# Fitting a helical minibinder to the phosphatase Yvh1

A tryptophan sits in a loop at this site, offering a broad aromatic face near several acidic side chains. It belongs to our target, tyrosine-protein phosphatase yvh1 isoform X1 from Copidosoma floridanum, possibly shown here as a single domain.

Target sequence: MHGYVYIHITQIKCKRCRSLLFTEEASPPLDSHGQLIKAGERSTKCNSDVPEECLFLAEENMPDWVQEVVDRENWIKGKLYCPLCHARIGSFDFVSTKKCNCGEYVPPPIRITYSKVDSPHR

Starting binder, 78 residues: DDEEEAKEKYLRAFKVAKTREERRIARRLWRLYLQAKKYSKAQIERIIKELKKQAEDDEDFFYAFSEFIEFFRRIINQ

A model of the two together, with the target as the first chain:
């Protein structure tokens, strides 16, 4: 008999200091159309094979450290920094009307830059 | 233009809101506007009606929120 199950909690960590920024379970990563990015899949810009530069988060699931910044900025727009080392992680914009690459949808309001984090979705 | 008018209507409702719940209701309507292409007109109207019920407590908020609703309805019926 030998069997074991890997329980893989997908963690997104700051590339610079390796601190935990969020988990996929608590803050599901979305593409620019607001659809879940499947585990292990490469995210691309809508209607193309071009790699996406960001993953997106919805308001309903933002990490607490993001919520604190968003509240402080009165839910308008701002930059996001790692809460431990202050490396730039991404941004948010709740009032932008800028559409996605295909022109159909406005992406979710919170952006996390792939090059600033360690993520299995790269 | 319509995008600037929409933003103005949203921000007015958001600024008039006195509670966290009223602000959340305003954000829900704003998100619905920004994502409108994902929904049918019938779905949009159902969500608007539900949000409007949640907004009834404060006359100032209800008025500003309703003005955004009327703008939104004009846009989807163009």
């Amino acid at each position: 008999m030998h069997g074991y199950v890997y329980i893989h909690i997908t963690q997104i960590k700051c590339k610079r200091c390796r601190s935990l920024l969020f988990t996929e379970e608590a803050s599901p990563p979305l593409d620019s159309h607001g659809q879940l990015i499947k585990a292990g899949e490469r995210s691309t810009k809508c209607n193309s094979d071009v790699p996406e530069e960001c993953l997106f988060l919805a308001e309903e699931n933002m990490p607490d450290w993001v919520q604190e910044v968003v509240d402080r900025e009165n839910w308008i727009k701002g930059k996001l920094y790692c809460p431990l080392c202050h490396a730039r992680i991404g941004s948010f914009d709740f009032v932008s009307t800028k559409k996605c690459n295909c022109g159909e949808y406005v992406p979710p309001p919170i952006r996390i830059t792939y090059s600033k984090v360690d993520s299995p979705h790269r | 233009d319509d995008e600037e008018e929409a933003k103005e209507k949203y921000l007015r409702a958001f600024k008039v809101a006195k509670t966290r719940e009223e602000r959340r209701i305003a954000r829900r309507l704003w998100r619905l506007y920004l994502q409108a292409k994902k929904y049918s007109k019938a779905q949009i109207e159902r969500i608007i009606k539900e949000l409007k019920k949640q907004a009834e407590d404060d006359e100032d908020f209800f008025y500003a929120f309703s003005e955004f609703i009327e703008f939104f309805r004009r846009i989807i019926n163009q």

Every structure and outcome here is computed, not measured. Mutations are always in the binder, whose first two helices face the target. Each variant is built on and compared with the template, the best design so far.

## 1. Positions 3 and 34

Problem: How does Glu3→His/Leu34→Phe look for binding?

Solution: Poor; predicted binding deteriorates sharply. In the template, Glu3 hydrogen-bonds to target Thr97, while Leu34 rests against target Thr97 and Val106. The variant finds no reliable placement. A ring may crowd this spot, but either mutation could be responsible.

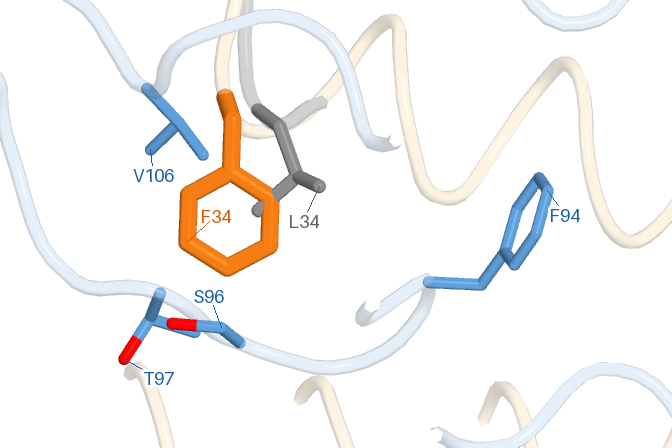
Leu34→Phe overlaid on the earlier pose near target Thr97 and Val106, with the old side chain gray, the new orange and the target blue. Dashes in these pictures mark polar contacts in a single prediction; the text follows the consensus of the predictions, so the two can differ.

## 2. Positions 31 and 34

Problem: Would dropping Arg31→Asn/Leu34→Met from the panel mean missing a better binder?

Solution: No; predicted binding declines steeply. Arg31 reaches the backbone of target Pro107, perhaps too far for asparagine, and methionine is floppier than leucine. With no dependable pose, these remain guesses.

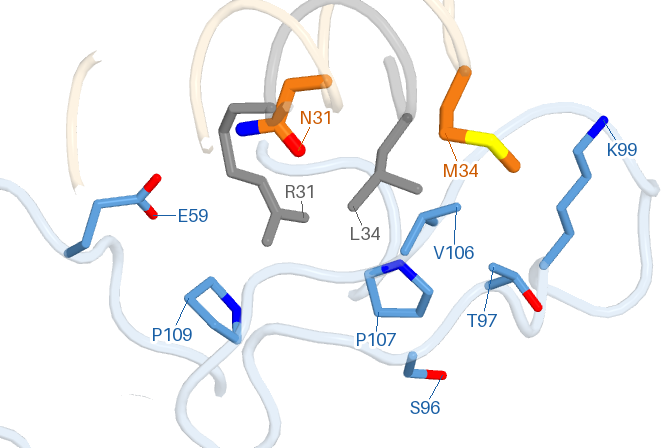
Arg31→Asn/Leu34→Met near target Thr97, Val106 and Pro107.

## 3. Positions 27 and 34

Problem: Is Arg27→Ala/Leu34→Tyr a stronger or weaker candidate?

Solution: Much weaker, the prediction says. Alanine cannot reproduce Arg27's salt bridge to target Glu59 or its reach toward target Trp75, and tyrosine adds bulk at 34. Again, no convincing complex emerges.

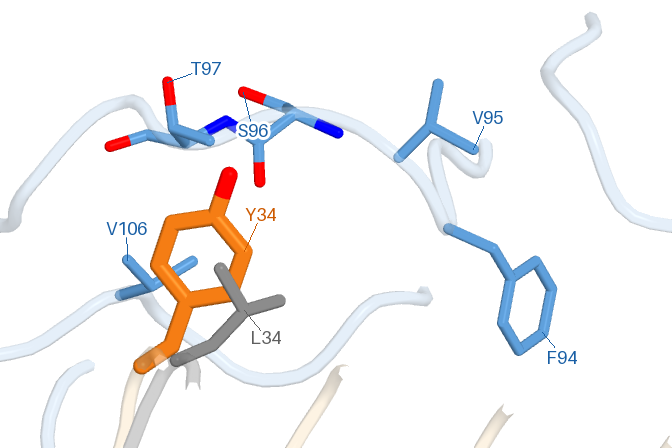
Leu34→Tyr overlaid on the earlier pose near target Thr97 and Val106.

## 4. Position 27

Problem: Is binding lost with Arg27→Tyr?

Solution: No, a gain is predicted. The salt bridge and Trp75 contact go, but the ring lies against target Glu59, Phe94 and Pro109, a largely nonpolar patch that plausibly suits an aromatic. Binder Arg20 also gains a salt bridge to target Asp71. This becomes the template.

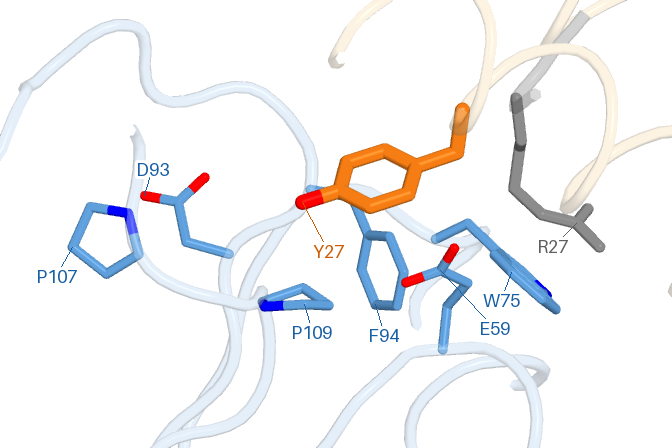
Arg27→Tyr among target Glu59, Trp75, Phe94 and Pro109.

## 5. Positions 7 and 10

Problem: Gain, loss or no change from Lys7→Arg/Tyr10→Pro?

Solution: A large predicted loss. Lys7 only grazes target Val95, but Tyr10 covers it and hydrogen-bonds to the target's Phe94 backbone. Neither replacement holds a contact, and binder Glu3 releases target Thr97. Proline may disrupt the first helix.

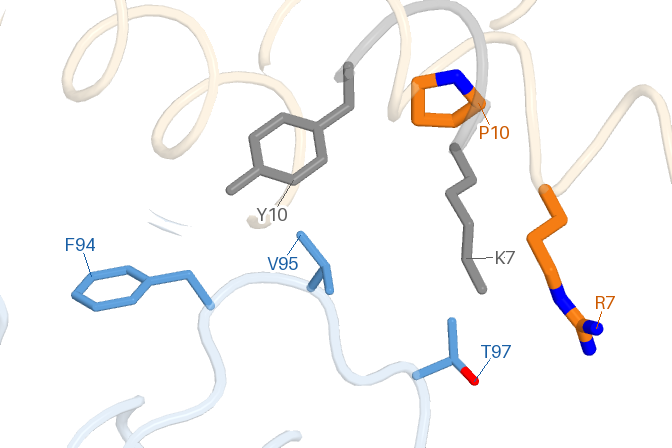
Lys7→Arg/Tyr10→Pro near target Phe94, Val95 and Thr97.

## 6. Positions 10 and 34

Problem: What is the outlook for Tyr10→Arg/Leu34→Ile?

Solution: Poor; computed binding falls a long way. Arg10 keeps tyrosine's contacts and adds a hydrogen bond to the target's Trp75 backbone. Ile34 keeps target Val106 but loses Thr97 and a backbone hydrogen bond to Lys99. Its branching may fit badly, though the pair leaves blame unsettled.

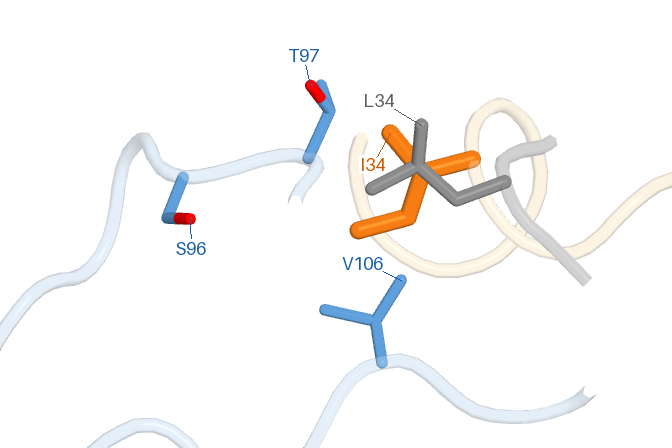
Leu34→Ile beside target Ser96, Thr97 and Val106.

## 7. Position 20

Problem: If we set Arg20→Leu aside, do we miss a better binder?

Solution: No; it is predicted to bind far worse. Arginine touches target Gln67 and Trp75 and pairs with Asp71. Leucine still meets Trp75 but puts a greasy group against that carboxylate. This single mutation suggests the charge pair matters.

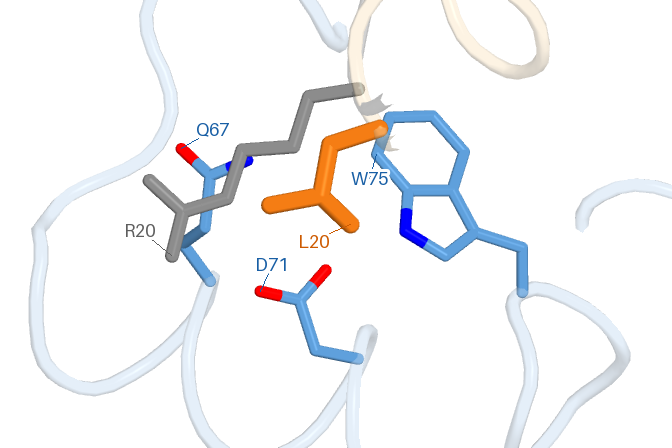
Arg20→Leu beside target Gln67, Asp71 and Trp75.

## 8. Positions 20 and 38

Problem: Would Arg20→Glu/Lys38→Phe bind more strongly or more weakly?

Solution: Far more weakly, by prediction. Glu20 replaces the salt bridge with a like charge near target Asp71, the likely culprit. Phe38 lies against target Glu104 and Tyr105 but gives up lysine's hydrogen bond to Tyr105.

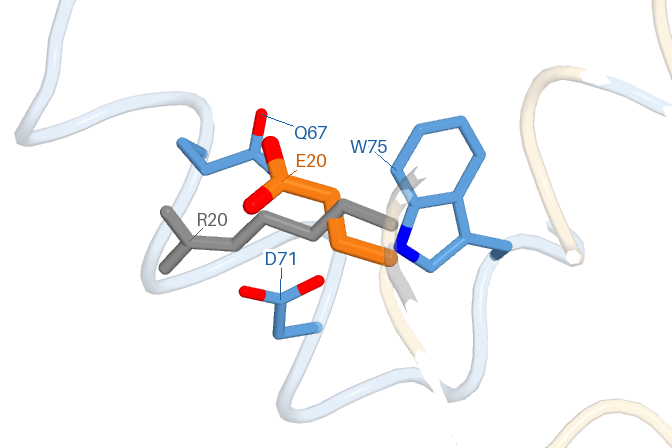
Arg20→Glu beside target Gln67, Asp71 and Trp75.

## 9. Positions 27 and 37

Problem: Is binding lost with Tyr27→Arg/Lys37→Arg?

Solution: Yes, predicted binding drops heavily. Yet Arg27 keeps the ring's partners and bridges to target Glu59, while Arg37 bridges to target Glu104, where lysine had no steady contact. Binder Arg24 and Arg31 lose some contacts. The new bridges don't explain the result, but it agrees with variant 4's preference for a ring.

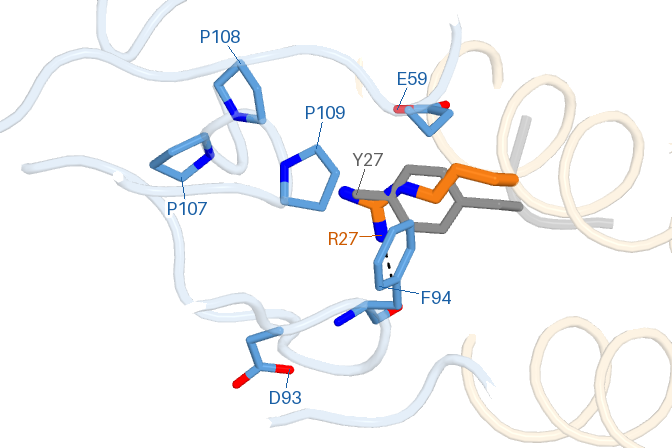
Tyr27→Arg among target Glu59, Phe94 and Pro109.

## 10. Positions 3 and 35

Problem: Gain, loss or no change from Glu3→Asn/Gln35→Trp?

Solution: A predicted loss. Asn3 lets go of target Thr97. Trp35 preserves glutamine's hydrogen bond to the target's Val106 backbone, but trades packing on Val106 for His33. Binder Leu34 also leaves Thr97, so the cost may be shared.

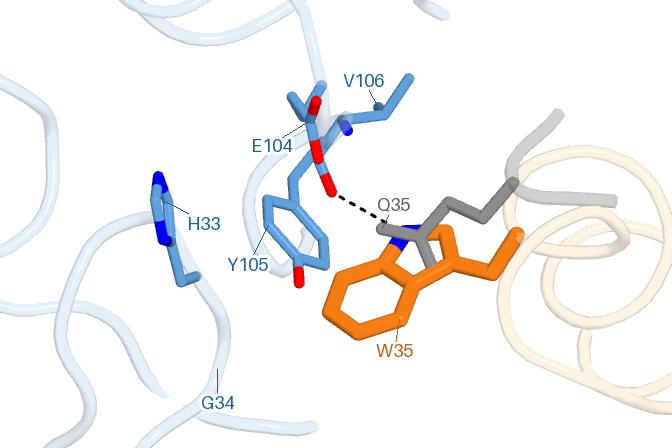
Gln35→Trp near target His33, Tyr105 and Val106.

## 11. Positions 20 and 34

Problem: How does Arg20→Lys/Leu34→Pro look?

Solution: Poor; modelled binding is much worse. Lys20 remains positive but misses the bridge to target Asp71. Pro34 keeps leucine's contacts, yet may strain the second helix. Binder Glu3 also loses target Thr97.

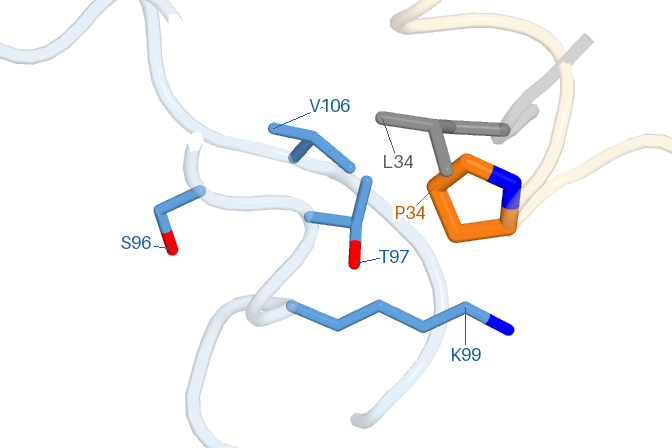
Leu34→Pro near target Thr97, Lys99 and Val106.

## 12. Position 12

Problem: Would discarding Arg12→Glu cost us a better binder?

Solution: No, predicted binding is about the same. Neither side chain steadily touches the target, which presumably makes the charge reversal harmless. The template stays.

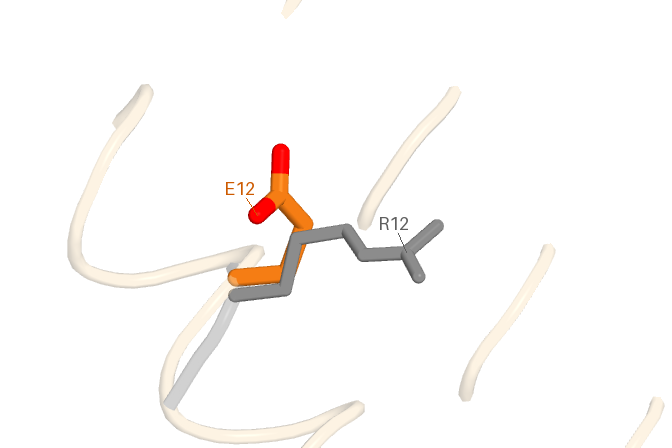
Arg12→Glu, with no target residue close enough to draw.

## 13. Positions 27 and 38

Problem: Is Tyr27→Phe/Lys38→His a stronger or weaker candidate?

Solution: Stronger, the prediction says. Phe27 keeps target Glu59, Phe94 and Pro109 without a hydroxyl. His38 stays against target Tyr105, but its hydrogen bond goes to the Glu104 backbone instead, and binder Lys37 settles against target Glu104 too. Both mutations enter the template, their contributions not yet separated.

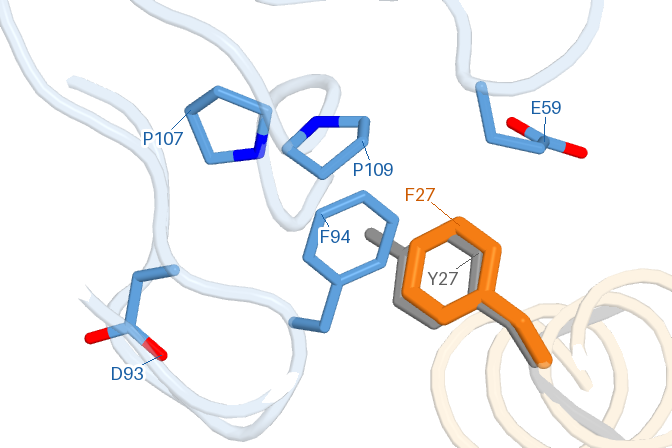
Tyr27→Phe among target Glu59, Phe94 and Pro109.

## 14. Positions 14 and 23

Problem: Is binding lost with Phe14→Val/Arg23→Lys?

Solution: No, it is predicted to improve. Val14 gives up phenylalanine's contact with target Trp75. Lys23 keeps arginine's contact there and adds a hydrogen bond to target Asn74.

Smaller side chains may let this loop nestle closer: binder Phe27 now meets Trp75, binder Leu11 moves from target Val95 to Ile76, and binder Tyr10 switches its hydrogen bond to the Trp75 backbone. The pair carries forward, sharing the credit.

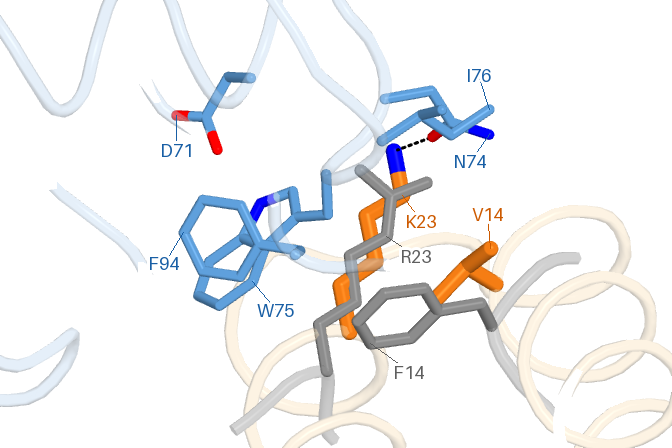
Phe14→Val/Arg23→Lys around target Asn74, Trp75 and Ile76.

## 15. Positions 24 and 31

Problem: Gain, loss or no change from Arg24→Lys/Arg31→Glu?

Solution: Essentially no predicted change. Lys24 retains target Gln67 and Trp75 and adds a salt bridge to Glu59. Glu31 forfeits hydrogen bonds to the target's Val106 and Pro107 backbone and sits near the like-charged Glu60. The effects may cancel, and the template stays.

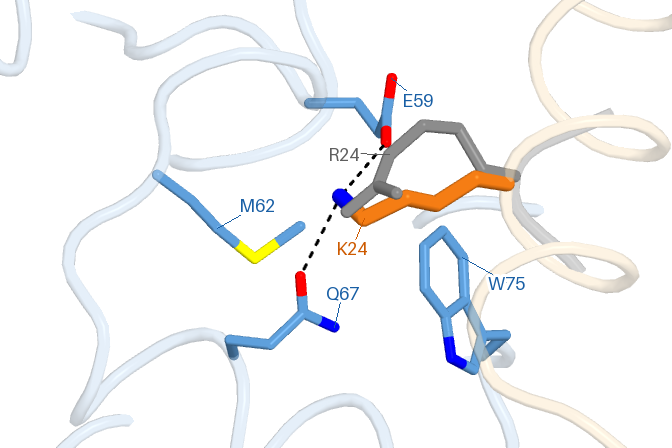
Arg24→Lys near target Glu59, Gln67 and Trp75.

## 16. Position 3

Problem: How does Glu3→Asp look for binding?

Solution: Unremarkable, with predicted binding about level, so it is not adopted. The shorter acid loses the hydrogen bond and only brushes target Thr97, suggesting that this bond is dispensable.

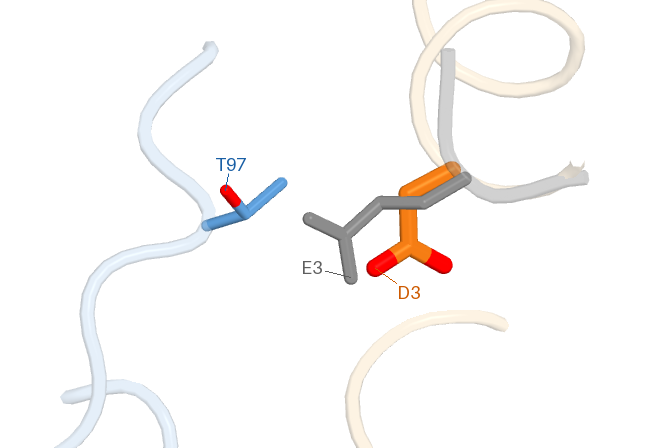
Glu3→Asp beside target Thr97.

## 17. Positions 27 and 35

Problem: Would leaving out Phe27→Tyr/Gln35→Glu mean missing a better binder?

Solution: No; expected binding is similar, and the template stands. Tyr27 keeps all of phenylalanine's partners. Glu35 cannot donate glutamine's hydrogen bond to the target's Val106 backbone. Unless the effects offset, neither that bond nor the hydroxyl matters much, which hints that His38 helped in variant 13.

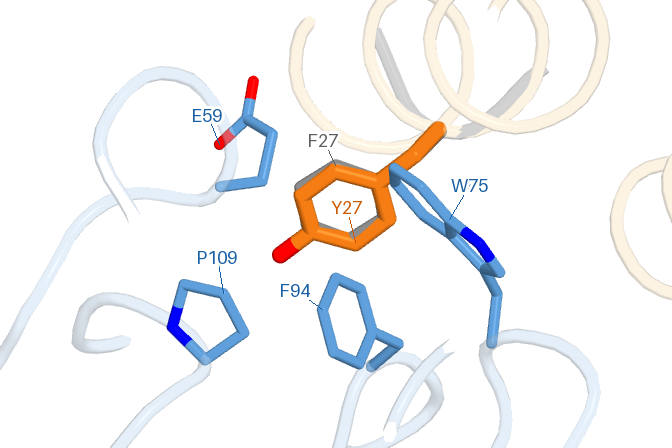
Phe27→Tyr among target Glu59, Trp75, Phe94 and Pro109.

## 18. Position 11

Problem: Is Leu11→Tyr a stronger or weaker candidate?

Solution: Neither; it is predicted to be equivalent and is not kept. Tyrosine retains target Ile76 and reaches Val95, but binder Lys7 loses Val95, perhaps an even exchange.

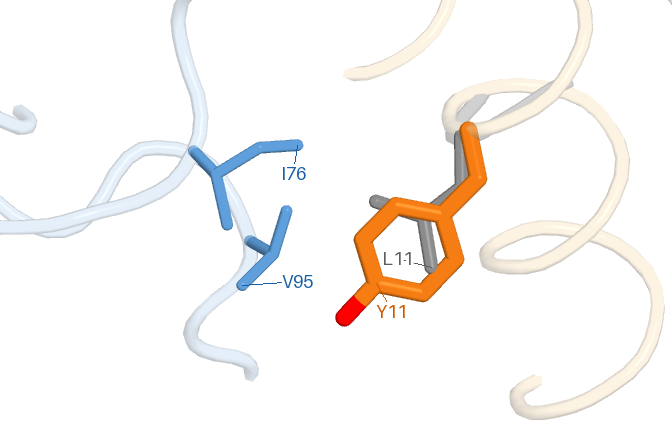
Leu11→Tyr beside target Ile76 and Val95.

## What this target wants

The best design is variant 14, carrying Phe14→Val/Arg23→Lys/Arg27→Phe/Lys38→His. It has a confidently modelled interface and is predicted to bind far better than the start.

Final sequence: DDEEEAKEKYLRAVKVAKTREEKRIAFRLWRLYLQAKHYSKAQIERIIKELKKQAEDDEDFFYAFSEFIEFFRRIINQ

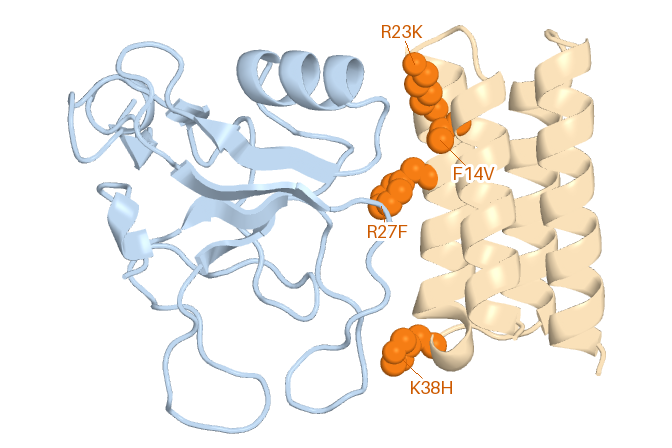
The final complex, with the target pale blue, the binder pale orange and side chains that differ from the start as orange spheres.

The predictions favor an aromatic ring at binder position 27, against target Trp75, Phe94 and Pro109, and arginine at 20, paired with target Asp71. They favor keeping Leu34 against target Thr97 and Val106: every replacement fares much worse, though always alongside another mutation. The same caveat applies to Tyr10, which covers target Val95.

Binder Val14 and Lys23 together suit the target's Trp75 loop, and His38 fits beside target Glu104 and Tyr105. Unchanged binder Trp30 hydrogen-bonds to the target's Phe94 backbone, but is never varied. Positions 3, 11 and 12 tolerate some change.

The predictions discourage proline in the contacting helices, nonpolar or acidic side chains facing target Asp71, and giving up the ring at 27 for a salt bridge.